Mutations of a minibinder against a Bacillota isochorismatase-like protein

The starting design was a helical minibinder of 67 residues, set with its second and third helices against an isochorismatase-like domain-containing protein from Bacillota. Nothing was measured: every structure and every effect on binding was predicted by a model.

Target sequence: MKIENSIFLLLDMQERLVPAMYEKEKLEKSTEILLKGMNELSIPVIYTEQYPKGLGNTIDSLKKELKDAKYFSKVEFSAFDTIKEEILKLKDKSRDCVIVSGAETHICVYQTIRALIENGFKVYVPFETVGSRSRCNIENGLSLIRELGASVTNVETILFDLIKTSKHESFKAISTLIK

Starting design: GSPDDTPEARRDRAAVKKRSPAIFEQLRDAVREILGSGDEEEAAALINMLAYFYDLSPRTIRSFADA

Backbone model:
């Protein structure tokens, strides 16, 4: 995967959902690290909120990193139809690799990834950055996601795969985020 | 009160309010808007979605309109 062909899609990391997630502190921290990495590399960011009137807005730790991101709200579990015009526009500009993070792994994340793959995107999921209310739903959700043909990876692996070399201008910034 | 404003629903709403007054007000305002829309099928779907995510019964969620 390359910086030039990547999109970051952040799903439903909301005030009412994140506090209920299994290992929520790790989920929040890992997602923040990845999002800062996406911004450092100038990768386009799309983020969604599920019915924010009832479930709240994106959590503050992530919100301050999303000021330039494209925002959508939805009531569908899959985000695909909601973001379709924007993400297909990016694909027309040769961005066909989507990094997906958010909640819940076995619901909105799973259904969105299925739609992305059906529409010709390559999908990568750093396992630290997806969450569900139970560990079993995370594990089963990731198993289903692998069966769809997505690559389950991790934050450090993706960030280093994007920059390729310690000579990259962002290497110091990226390595500092991870440490 | 409505038929949804049971003793159990009142206890569950009080627990939400104790944990977060802001979440309580957000739910009350959202549920009042849902039930006031006049679209019964969409209202039921949104109530059931909120019930699922908040881990409360649909009756308790609807009862926020009485809060």
């Amino acid at each position: 995967m390359k910086i030039e062909n990547s999109i970051f899609l952040l799903l439903d990391m909301q005030e009412r959902l994140v506090p209920a997630m299994y290992e929520k502190e790790k989920l929040e921290k890992s997602t923040e690290i990845l999002l800062k990495g996406m911004n450092e590399l100038s990768i386009p960011v799309i983020y969604t909120e599920q019915y924010p009137k009832g479930l709240g807005n994106t959590i503050d730790s992530l919100k301050k990193e999303l000021k330039d991101a494209k925002y959508f709200s939805k009531v569908e579990f899959s985000a695909f139809d909601t973001i379709k015009e924007e993400i297909l526009k990016l694909k027309d500009k040769s961005r066909d690799c989507v990094i997906v993070s958010g909640a819940e792994t076995h619901i909105c994340v799973y259904q969105t990834i299925r739609a992305l793959i059906e529409n010709g995107f390559k999908v990568y999921v750093p396992f630290e950055t997806v969450g569900s209310r139970s560990r079993c739903n995370i594990e089963n959700g990731l198993s289903l996601i692998r069966e769809l043909g997505a690559s389950v990876t991790n934050v450090e692996t993706i960030l280093f795969d994007l920059i390729k070399t310690s000579k990259h201008e962002s290497f110091k910034a990226i390595s500092t985020l991870i440490k | 009160g409505s038929p949804d404003d049971t003793p159990e629903a009142r206890r569950d709403r009080a627990a939400v309010k104790k944990r977060s007054p802001a979440i309580f007000e957000q739910l009350r305002d959202a549920v009042r808007e849902i039930l006031g829309s006049g679209d019964e099928e969409e209202a039921a779907a949104l109530i059931n979605m909120l019930a699922y995510f908040y881990d409360l019964s649909p009756r308790t969620i609807r009862s926020f309109a009485d809060a």

On helix 3, binder L46, M49 and L50 gathered around target Y51, joined by I34 from helix 2. Binder Y52 lay against target I107 and R133, F53 against target L17, L55 and F77, and Y54 against target R16, G54 and L55. On helix 2, binder I23 met target R16, while Q26 and E33 engaged target K53. Each design was compared with the best one up to that point, called the parent sequence.

(1) Y52L was examined first, and predicted binding was enhanced by it. The helix 3 tyrosine had packed against target I107 and R133 and hydrogen-bonded to the latter. Leucine kept only the backbone bond to R133 but reached target F77, while binder F53 gained contact with target Q50. A compact hydrophobic side chain appeared to suit the F77 ring, and Y52L was carried forward.

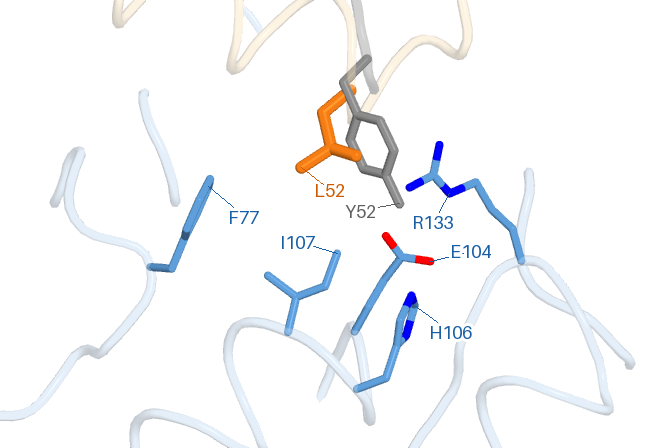
Y52L near target F77, I107 and R133, with the old side chain gray, the new one orange and target residues blue. These views use one predicted model apiece and draw its polar contacts as dashes; some don't hold up in repeat predictions, and the text doesn't count them.

(2) The L46I variant, set against the parent sequence, was predicted to be a far weaker binder. On helix 3, L46 had rested on target Y51 and V75, whereas the variant could not be placed reliably on the target. Branching next to the backbone may have fitted this spot poorly. Leucine was retained.

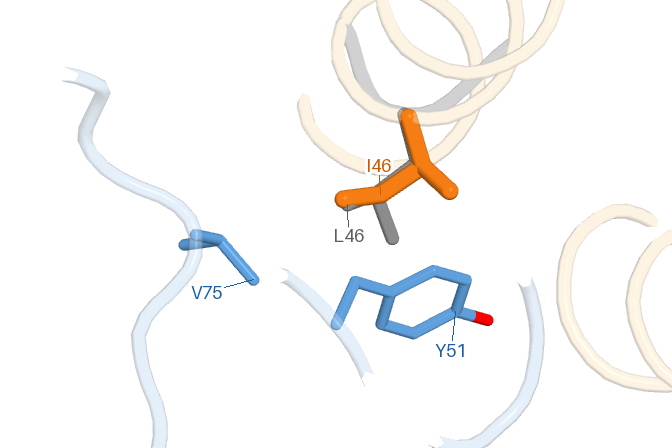
L46I, overlaid on the pose of the parent sequence, beside target Y51 and V75.

(3) The computed effect of A22P on binding was about neutral. The helix 2 alanine had only grazed target R16, and proline made no lasting contact. Proline often disrupts helices, but was probably tolerated because it lay near the start of this one. The mutation was not adopted.

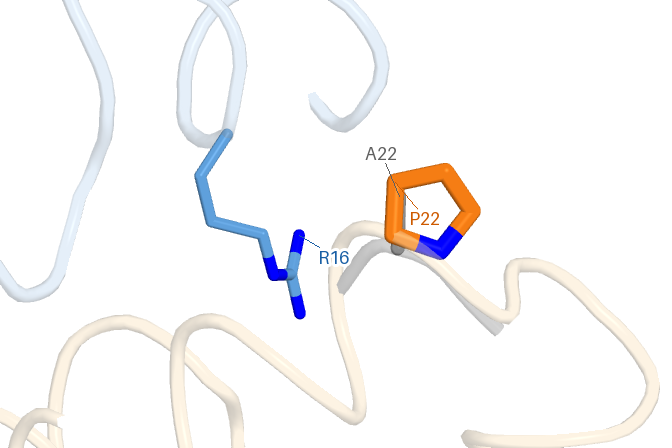
A22P beside target R16.

(4) M49L, when placed in the parent sequence, left modelled binding about where it was. The helix 3 methionine had contacted target Y51. Leucine added target Q50 and V75, but binder F53 lost its own contact with Q50, so the changes may have offset each other. Methionine stayed.

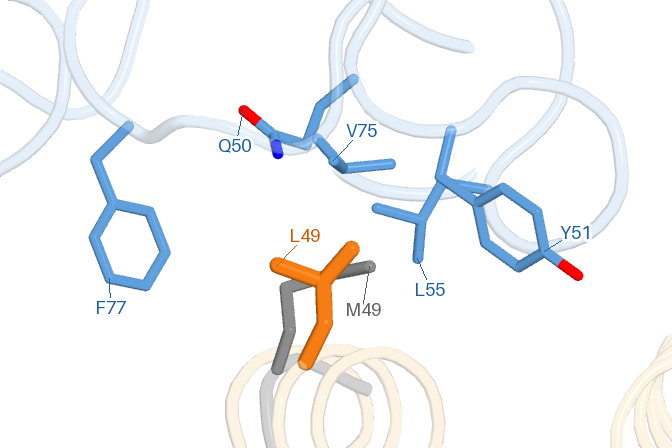
M49L among target Q50, Y51 and V75.

(5) S20D/Y54L strengthened predicted binding. Binder position 20, in a loop, had no persistent target contact as either serine or aspartate. On helix 3, L54 preserved the tyrosine's packing against target R16 and L55 but gave up its hydrogen bond to the backbone of target G54. Binder F53 also reached target I107. Neither mutation was tested alone, so the gain could not be assigned, and both entered the parent sequence.

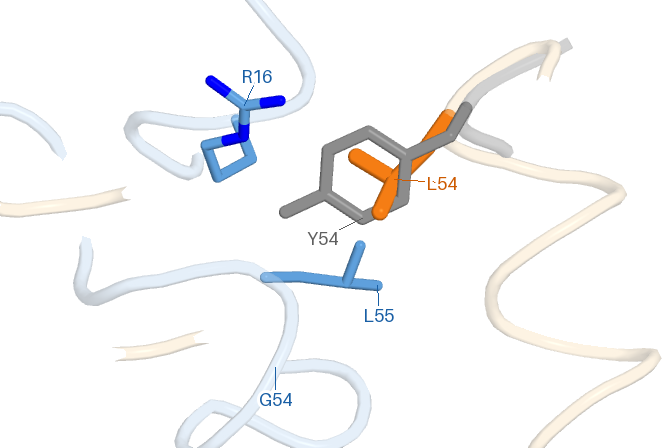
Y54L with target R16, G54 and L55.

(6) K18A/Q26W was, on the model's reading, a loss for binding. Binder position 18, on helix 1, had no stable target contact before or after. On helix 2, Q26 had brushed target K53 and G56, and tryptophan lay against both as well as target R16. The added packing did not explain the loss, which could have come from either mutation. Both were dropped.

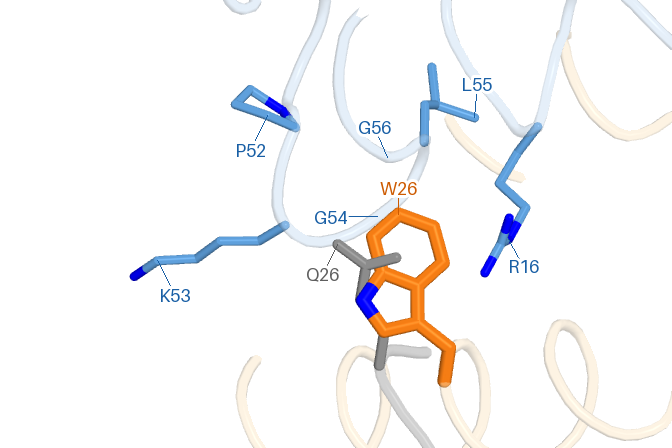
Q26W near target R16, K53 and G56.

(7) When I34L was examined, predicted binding was diminished. Both side chains reached from helix 2 to target Y51, so the contacts gave no reason for the difference. Isoleucine was kept.

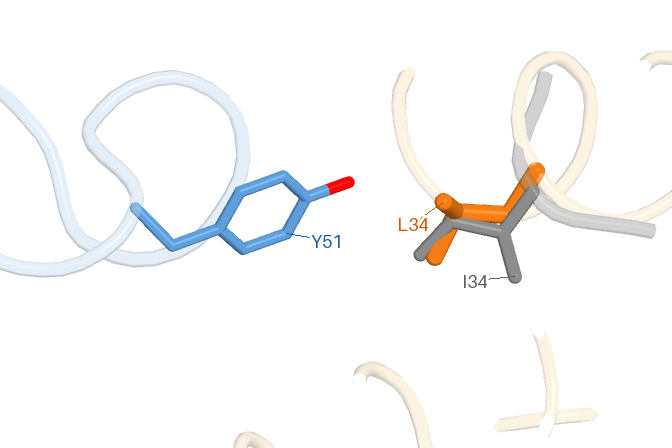
I34L beside target Y51.

(8) The Q26L variant was computed to be a weaker binder than the parent sequence. Glutamine's light contacts with target K53 and G56 gave way to similarly light ones with target R16 and K53. In the starting design, Q26 had hydrogen-bonded to the target backbone. Leucine's side chain cannot, which suggested a preference for a polar amide, consistent with design 6. Glutamine remained.

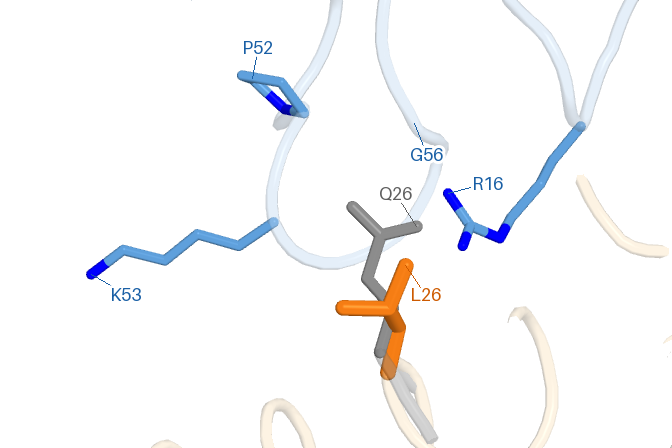
Q26L near target R16, P52, K53 and G56.

(9) The predicted effect of L50Q on binding was strongly negative. On helix 3, L50 had sat against target Y51, G54 and L55, and with glutamine no dependable binding arrangement emerged. Burying an amide on this largely nonpolar patch was probably costly. The mutation was discarded.

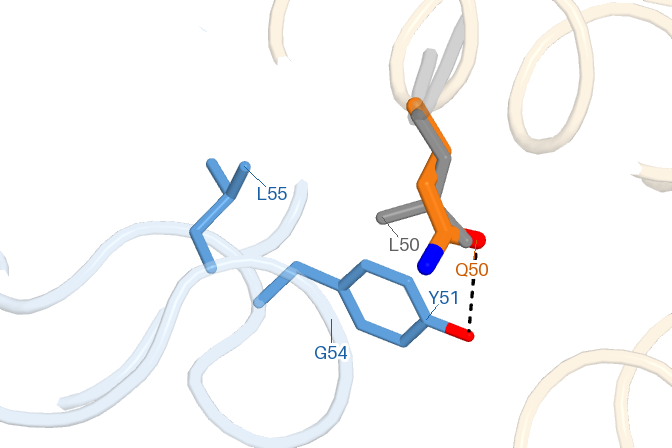
L50Q with target Y51, G54 and L55.

(10) L52Q, placed in the parent sequence, shifted modelled binding unfavorably. The backbone hydrogen bond to target R133 survived, but the packing against target F77 disappeared. This supported the inference that leucine's value lay in its hydrophobic contact, and L52 was retained.

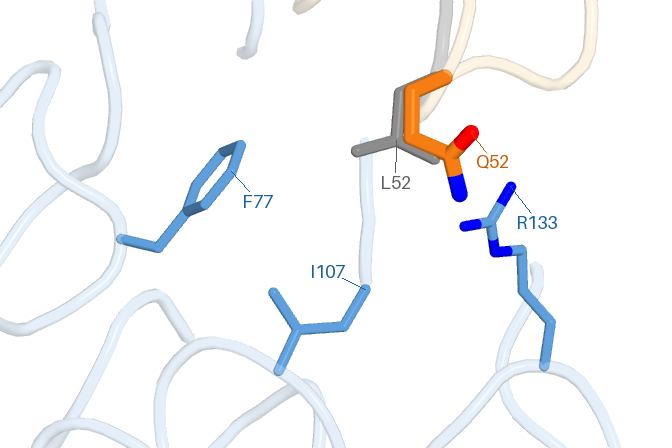
L52Q near target F77, I107 and R133.

(11) M49W greatly weakened predicted binding. Methionine had lain against target Y51, but the tryptophan variant had no well-defined position on the target. Since leucine had been tolerated here, the large, rigid indole was probably too bulky. The parent sequence was unchanged.

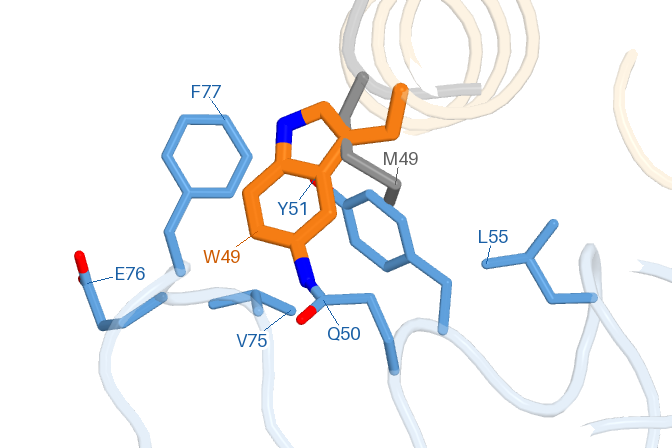
M49W among target Q50, Y51, V75 and F77.

(12) I23G was, as the model saw it, a large gain for binding. The helix 2 isoleucine had packed against target R16, which glycine scarcely reached. Binder D20, introduced in design 5, now lay against R16 and formed a salt bridge with it, and binder Q26 gained contact with target G54. Removing the side chain plausibly made room for the charge pair, outweighing glycine's usual cost in a helix. I23G was carried forward.

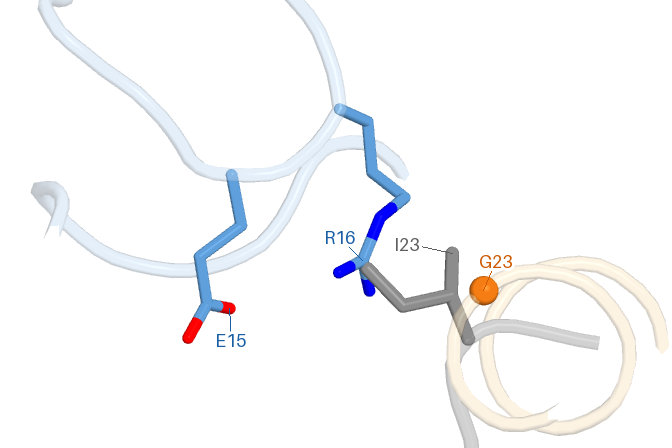
I23G beside target E15 and R16.

(13) F53R was examined next, and expected binding was diminished by it. The helix 3 phenylalanine had nestled among target L17, Q50, L55, F77, I107 and C108. Arginine kept the packing with L17 and L55, formed salt bridges with target D12 and E104, and hydrogen-bonded to target Q50 and the A103 backbone. Binder M49 and L54 gained contacts, while Q26 lost target G54. The new polar bonds apparently did not repay the cost of burying a charge and losing the aromatic ring, and F53 stayed.

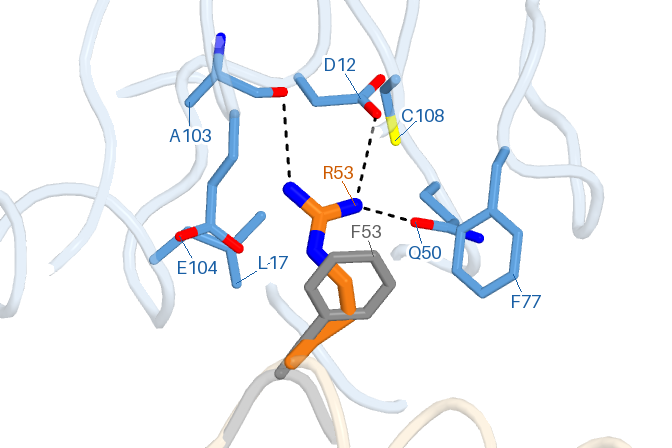
F53R among target D12, L17, Q50, F77, A103 and E104.

(14) The L52Y variant, which restored the starting residue, was a weaker predicted binder than the parent sequence. Tyrosine exchanged target F77 for I107 and R133, keeping the backbone hydrogen bond. Binder A30 and L54 picked up target K53 and R16 respectively, but binder Q26 lost its bond to the target P52 backbone and its packing with K53 and G54. The result agreed with design 1, and leucine was kept.

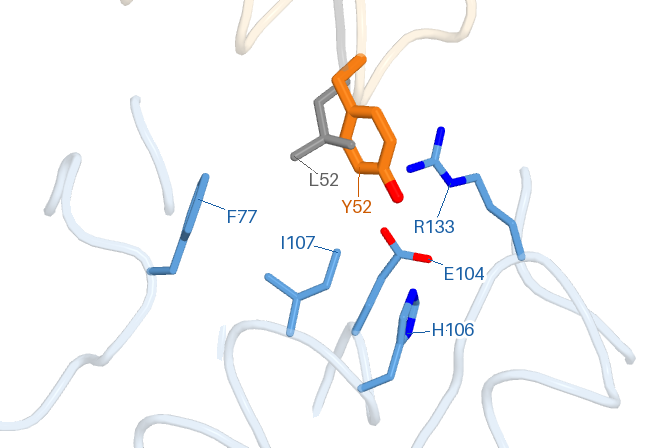
L52Y near target F77, I107 and R133.

(15) The computed effect of L54I on binding was negative. Both residues leaned on target L55, so the contacts did not account for it, although isoleucine's lower helix propensity may have contributed. The mutation was not adopted.

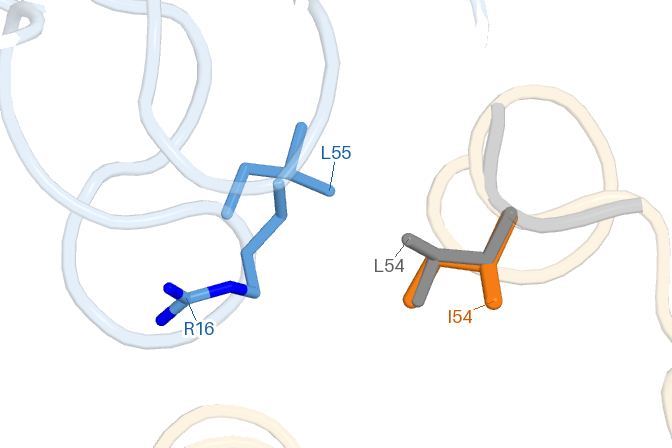
L54I with target R16 and L55.

The best overall was design 12, carrying S20D/I23G/Y52L/Y54L. It was predicted to bind far better than the starting design, with a confidently modelled interface.

Final design: GSPDDTPEARRDRAAVKKRDPAGFEQLRDAVREILGSGDEEEAAALINMLALFLDLSPRTIRSFADA

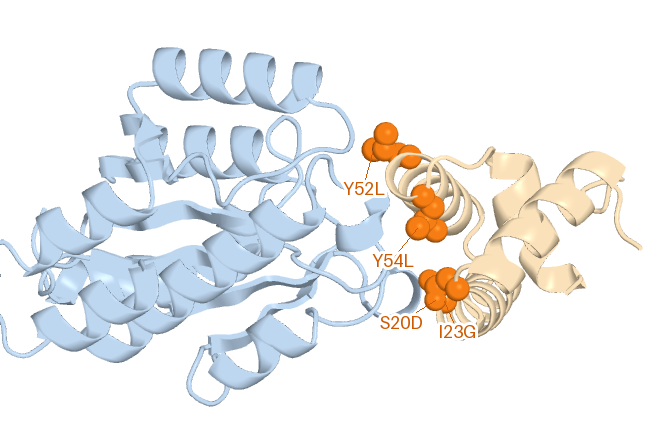
The final complex, with the target pale blue, the binder pale orange and the S20D/I23G/Y52L/Y54L positions as orange spheres.

Against this target, the predictions favored a hydrophobic face on binder helix 3. L46 and L50, supported by M49 and by I34 from helix 2, covered the area around target Y51, and position 49 accepted methionine or leucine. Aromatic F53 filled the pocket lined by target L17, L55, F77, I107 and C108. Leucine was preferred to tyrosine or glutamine at binder position 52, against target F77, and to isoleucine at 54, against target L55.

Around this core, the favored design was polar. Binder D20 paired with target R16, apparently given room by glycine at 23, binder E33 paired with target K53, and binder Q26 hydrogen-bonded to target R16 and the backbone of P52 and G56. The predictions most strongly disfavored isoleucine at binder position 46, a bulky tryptophan at 49 and a polar glutamine at 50. They also went against arginine at 53 and leucine at 26 or 34.